The target was a WYL domain protein from Bacillales.

Target sequence: MEATGTSRAEVRVNETPRTPLVLKIEPTGAYRIVDEFKEEDISKQEDGSFRVTSDMPSGEWLYQYLLSYGDLLEVIEPVSVRLEMRNRTTKMAEKYFR

Starting nanobody, numbered sequentially along the chain: QVQLVESGGGLVQAGDSLRLSCAASGRTSSLKAMAWFRQAPGKEREFVAAIDLRRGLPYYADSVRGRFTISKDNAKNTVNLRMNSLKSEDTAIYYCAAAERFRPGEILDTEHYDYWGQGTQVTVSS

All structures and effects described here came from computer prediction, and none was confirmed by experiment.

The first variant, P58K in the nanobody's CDR2, was predicted to bind the target about as well as the starting design. The proline had only grazed target Q64, and the lysine did little more, brushing Q64 and W61. The neighbouring binder residue L57 gained contacts with target Y65 and S68, but these brought no net benefit. The starting design remained the current lead.

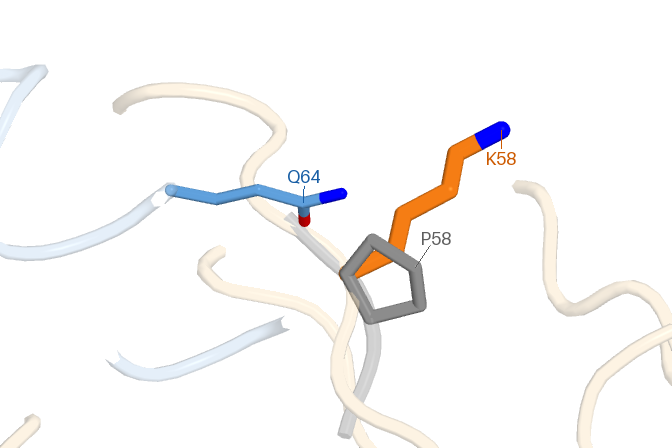
P58K beside target Q64, with the old side chain in gray, the new one in orange and the target's residues in blue. Dashes in these pictures mark polar contacts in a single prediction; only those that persist from model to model count as bonds in the text.

With F102V in CDR3, predicted affinity sank far below that of the current lead. The phenylalanine had rested against E36 and Y65, both on target helices, whereas valine only skimmed D35 and E36. A short, branched side chain probably could not span the distance to Y65 or replace the broad face of the ring. F102 was kept.

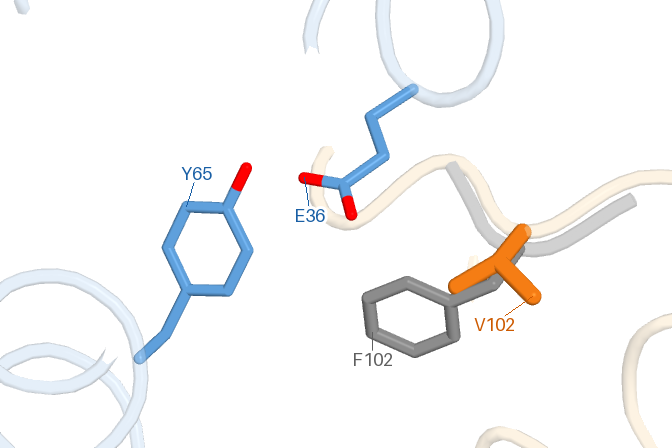
F102V with target E36 and Y65.

By the model's reckoning, the CDR3 variant G105A was a stronger binder than the current lead. Both glycine and alanine made a backbone hydrogen bond to R18, on a target strand, so no new contact accounted for the gain. Alanine allows fewer backbone conformations than glycine and may have steadied the loop, or its methyl group may have filled a little spare room. This variant became the current lead.

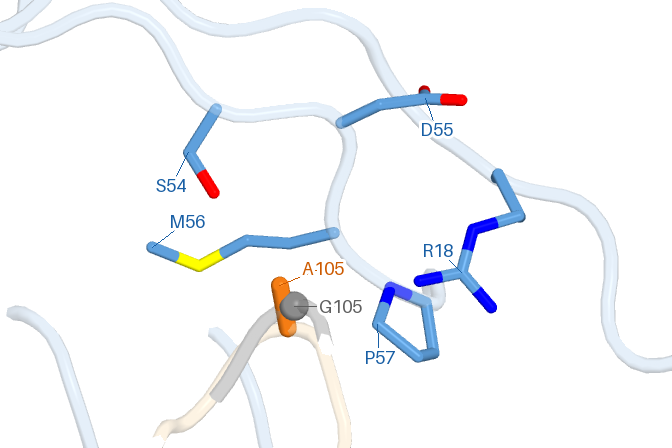
G105A with target R18, S54, D55, M56 and P57.

M34V, in CDR1, seemed not to matter for predicted binding. Neither methionine nor valine made a lasting contact with the target, so the smaller side chain had no direct interaction to improve or spoil. The mutation was not carried forward.

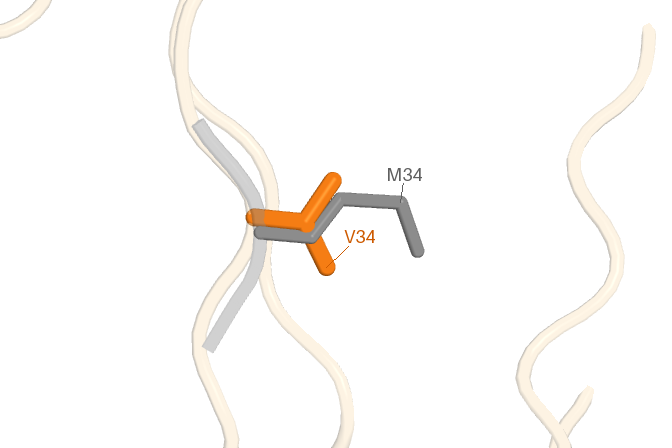
M34V, with no target residue near enough to be drawn.

With R103L in CDR3, the modelled binder appeared to hold the target just as tightly. The arginine had lain against target E36 while bringing its positive charge close to that of target K38. Leucine preserved the E36 contact without that charge, and binder R101 gained a hydrogen bond to the backbone of target D35. These changes looked favourable but yielded no advantage, suggesting that the nearby like charges had cost little. R103 stayed.

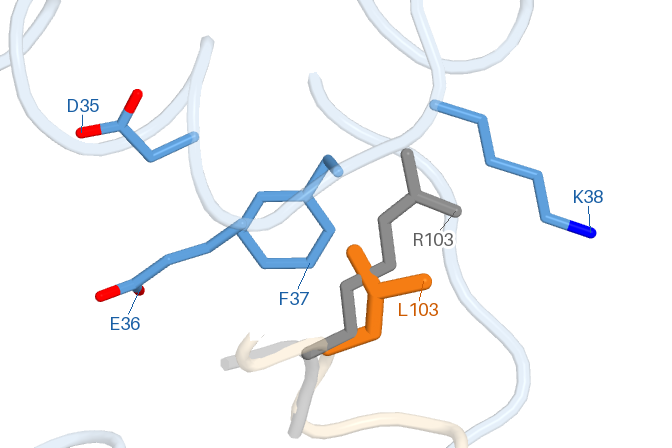
R103L with target D35, E36, F37 and K38.

After I107L, also in CDR3, the modelled interface was plausibly more stable. Both residues leaned on target W61. Isoleucine and leucine are equally large and similarly hydrophobic, but leucine branches one carbon farther from the backbone, which may have let it sit more comfortably against the tryptophan ring. The mutation joined G105A in the current lead.

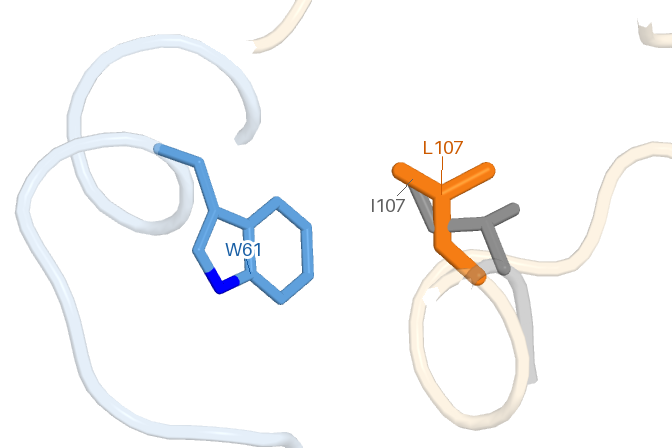
I107L with target W61.

The P58I variant was predicted to be a worse binder than the current lead. Like proline, isoleucine made only a glancing contact with target Q64, but the binder shifted on the target and its Y59 lost contact with Q64. Since lysine had been tolerated here, losing proline was unlikely to be the whole explanation. Branching next to the backbone may instead have disturbed the placement of Y59. P58 was retained.

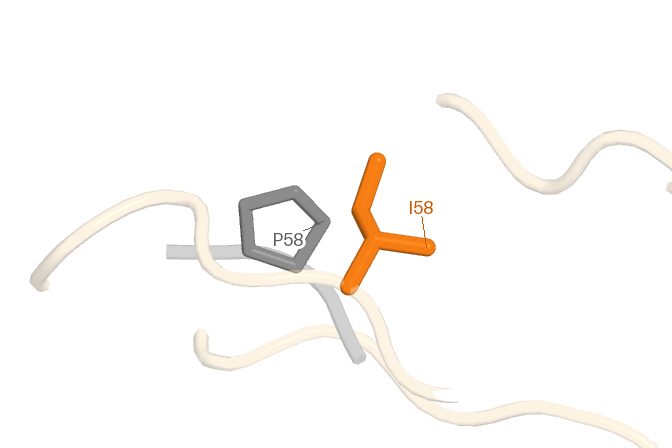
P58I, shown without target residues because none lay close enough.

The computed affinity of the F102H variant fell well below that of the current lead. Histidine kept the contact with target E36 but lost the one with Y65. Elsewhere, binder Y59 came away from target Q64, and binder L107 from target W61. Histidine is aromatic, but smaller and more polar than phenylalanine. Together with the valine result, this suggested that position 102 needed a large hydrophobic ring able to reach Y65, and F102 stayed.

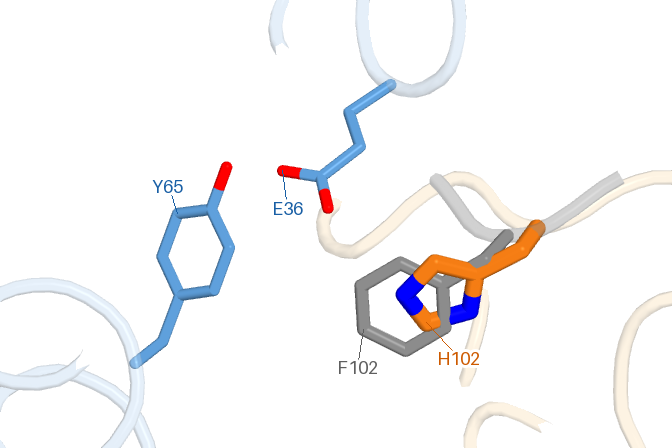
F102H with target E36 and Y65.

The model rated P104T, in CDR3, a much weaker binder than the current lead. The proline had nestled among target E36, F37, M56, W61 and Y65, a largely hydrophobic and aromatic cluster. With threonine, the binder could not be placed reliably, so its new contacts were unknown. Proline offers a compact nonpolar ring and a constrained backbone, and giving up both for a polar side chain probably undermined the fit. The mutation was dropped.

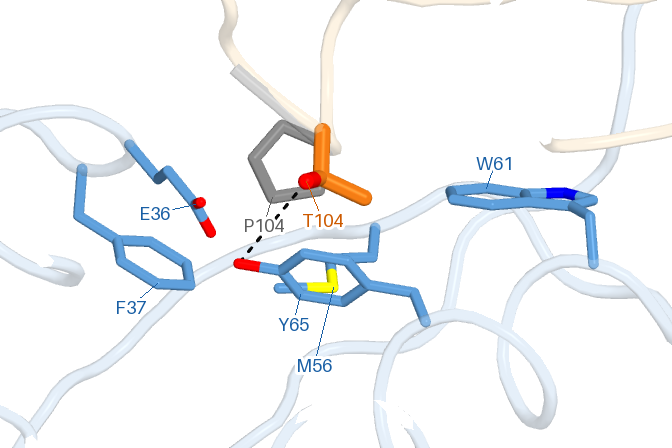
P104T with target E36, F37, M56, W61 and Y65.

L108F, in CDR3, seemed to help binding in the prediction. In the current lead, leucine had touched target T16, P57 and W61, and phenylalanine engaged the same residues. Its larger, flatter side chain probably covered that surface more fully, as aromatic rings pair well with both proline and tryptophan. The current lead now carried G105A/I107L/L108F.

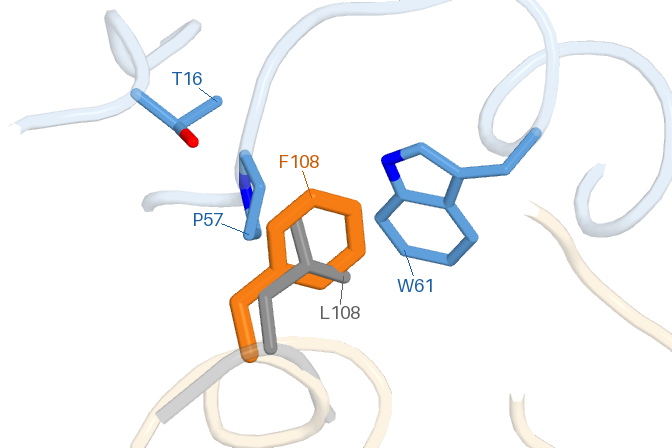
L108F with target T16, P57 and W61.

With P104L, the binder was predicted to grip the target far less tightly. Leucine touched target M56, L62 and Y65 but gave up proline's contacts with E36, F37 and W61. The binder moved, separating its Y59 from target Q64 and its framework residue D62 from target G59 and E60. A new salt bridge from binder R54 to target E36 and a contact from binder R103 to target K38 did not compensate. Hydrophobicity alone was apparently insufficient, pointing to proline's shape and rigidity, and P104 was kept.

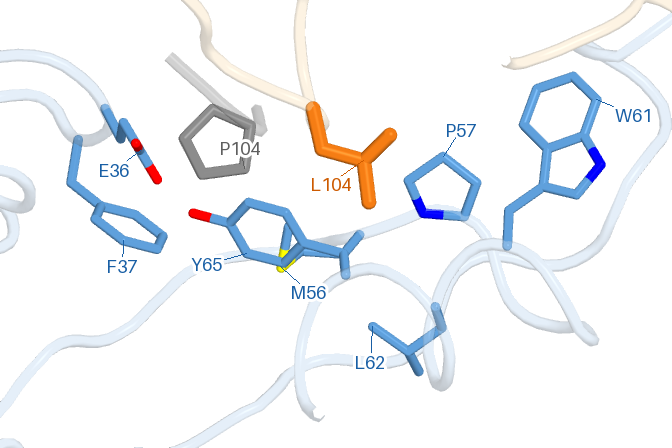
P104L with target E36, F37, M56, P57, W61, L62 and Y65.

The modelled interface after A105F was plausibly far less stable. Alanine had made its backbone hydrogen bond to target R18, whereas the phenylalanine variant had no dependable binding arrangement to inspect. The likeliest reading was that a site with room for a methyl group could not accommodate a whole ring. A105 remained in the current lead.

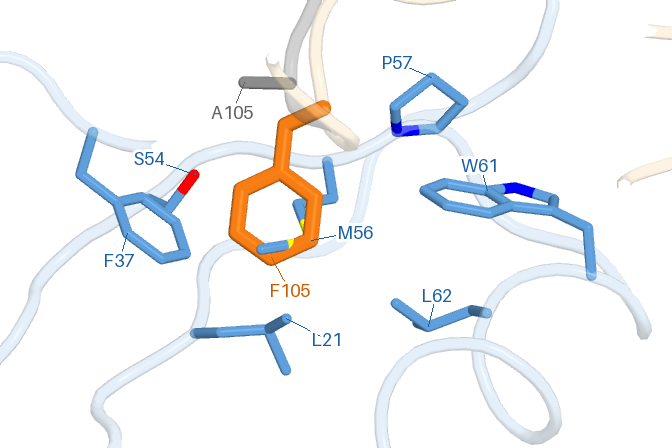
A105F laid onto the earlier design's pose, with target L21, F37, S54, M56, P57, W61 and L62.

The CDR2 variant Y59L was computed to be a much worse binder than the current lead. By this stage, the tyrosine lay across W61, Q64 and Y65 on one target helix. Leucine touched target P57 and W61 instead, and the binder changed position. Binder L57 moved against the helix residues that tyrosine had covered, while binder R54 lost its salt bridge to target D35 and binder D62 left target G59. The long aromatic side chain had probably helped to set the binder's orientation, and it was retained.

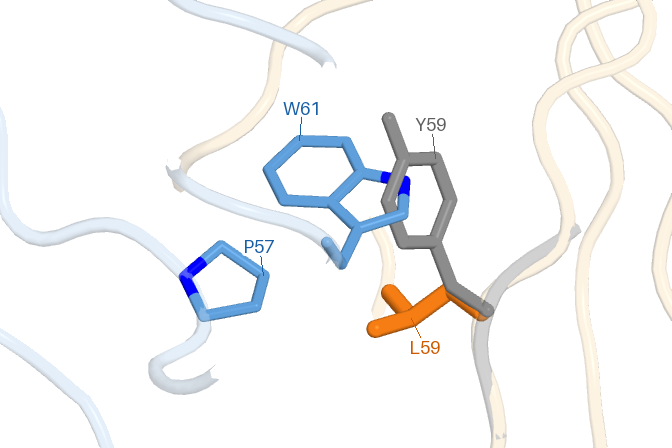
Y59L with target P57 and W61, the old binder laid onto the new pose.

For Y59N, expected affinity dropped far below that of the current lead. Asparagine still touched target W61 but no longer reached Q64 or Y65. Neither a smaller hydrophobic residue nor a smaller polar one had replaced tyrosine, which implied that its length and ring surface mattered. Whether its hydroxyl group also contributed was not tested. Y59 stayed.

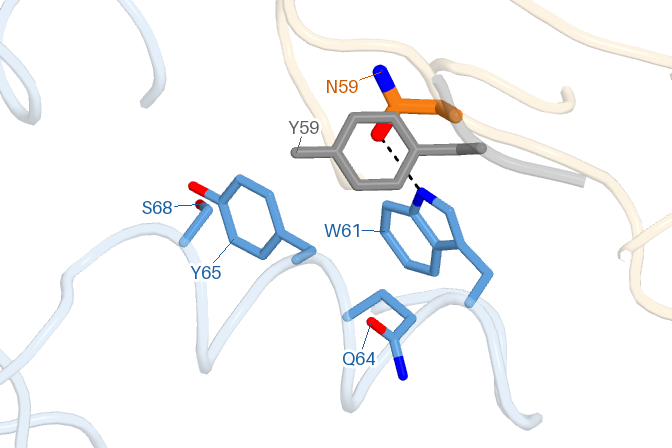
Y59N with target W61, Q64, Y65 and S68.

According to the model, L107F was a weaker binder than the current lead. Phenylalanine met target W61 as leucine had, and binder P58 gained a backbone hydrogen bond to target Q64. However, binder F108 lost contact with target T16, and binder D62 with target G59. The extra bulk may have nudged other residues out of place, so an exchange that had helped at position 108 was unfavourable next door. L107 was kept.

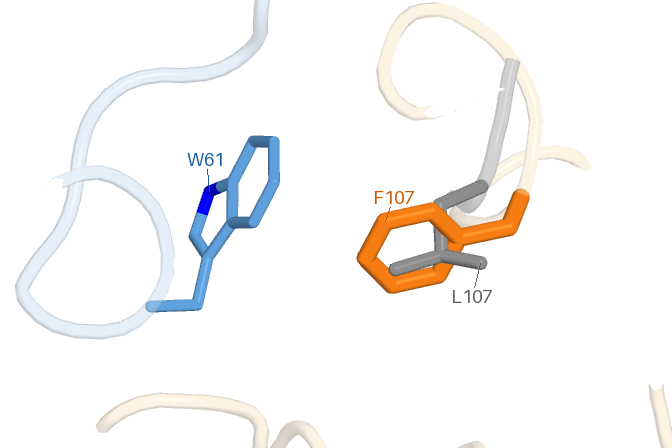
L107F with target W61.

A105S seemed to make little difference to predicted binding. Serine preserved the backbone hydrogen bond to target R18, and its hydroxyl group added no evident interaction. Alongside the glycine and phenylalanine results, this suggested that the position favoured a small side chain, whether polar or not. The current lead kept alanine.

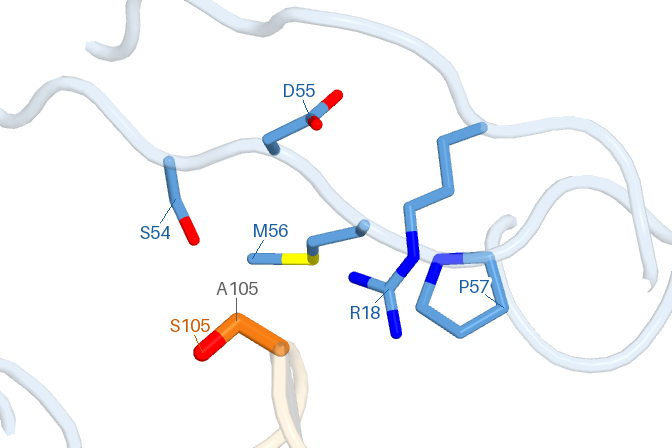
A105S with target R18, S54, D55, M56 and P57.

With F108A, the modelled binder appeared to hold the target much less tightly. Alanine made no sustained contact where phenylalanine had covered target T16, P57 and W61. The binder shifted and its D62 lost hold of target G59 and E60, losses that a new salt bridge between binder R54 and target E36 did not offset. The progression from alanine through leucine to phenylalanine suggested that this patch rewarded broad hydrophobic coverage. F108 was retained.

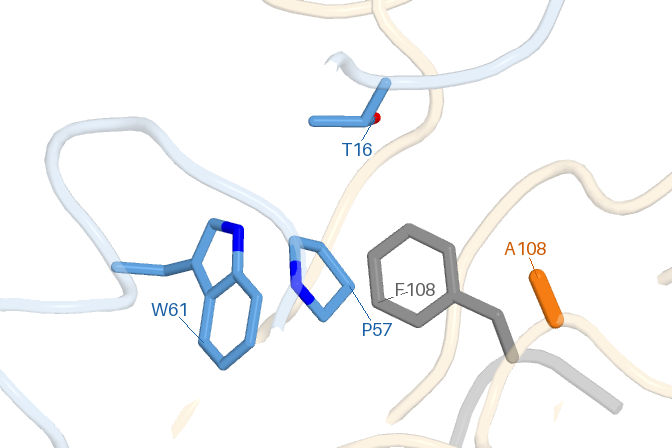
F108A with target T16, P57 and W61.

After R55Y in CDR2, the predicted interface was about as stable as before. The arginine had formed a salt bridge with target E36 while lying against the like-charged target R32. Tyrosine kept the R32 contact but shed both charge interactions. Binder R54 then took up both the salt bridge to E36 and the proximity to R32, which may explain why so little changed. The mutation was not adopted.

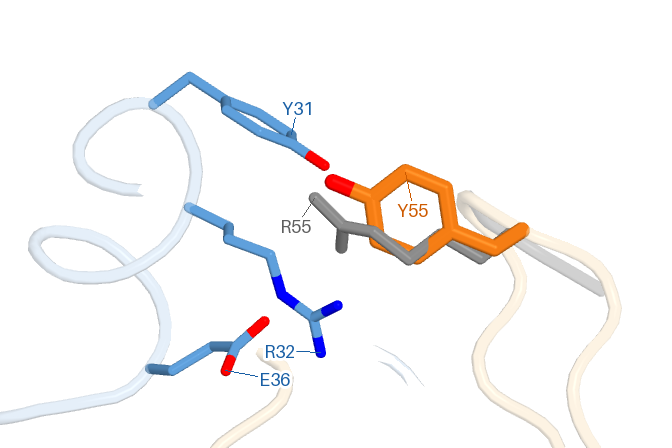
R55Y with target Y31, R32 and E36.

The best design overall was G105A/I107L/L108F, which had a confidently modelled interface and was predicted to bind far better than the starting nanobody.

Final sequence: QVQLVESGGGLVQAGDSLRLSCAASGRTSSLKAMAWFRQAPGKEREFVAAIDLRRGLPYYADSVRGRFTISKDNAKNTVNLRMNSLKSEDTAIYYCAAAERFRPAELFDTEHYDYWGQGTQVTVSS

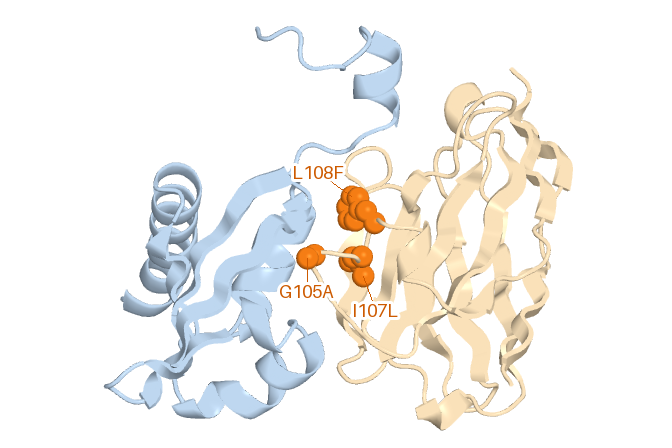
The whole final complex, with the target in pale blue, the binder in pale orange and the side chains that differ from the start as orange spheres.

Taken together, the predictions favoured a binder that closely fitted the hydrophobic surface around target W61 and Y65, chiefly through CDR3. They preferred proline at binder position 104, amid target E36, F37, M56, W61 and Y65. They also preferred large aromatic residues at three binder positions: F102 against target E36 and Y65, F108 over target T16, P57 and W61, and Y59 along the helix bearing target W61, Q64 and Y65. Leucine suited binder position 107 better than isoleucine or phenylalanine, and position 105 did best with alanine or serine, its backbone bonded to target R18.

Salt bridges surrounded this core, linking binder R54, R55, R65, E106 and D109 to target D35, E36, E60, K38 and R18, respectively. Of these binder residues, only R55 was mutated, and it proved replaceable in the model, as did R103 and M34. The predictions argued against smaller side chains at binder positions 59, 102 and 108, against replacing P104, against bulky rings at 105 and 107, and against isoleucine at 58. They favoured modest refinements of shape at existing contacts, and a new polar interaction did not make up for disturbing that fit.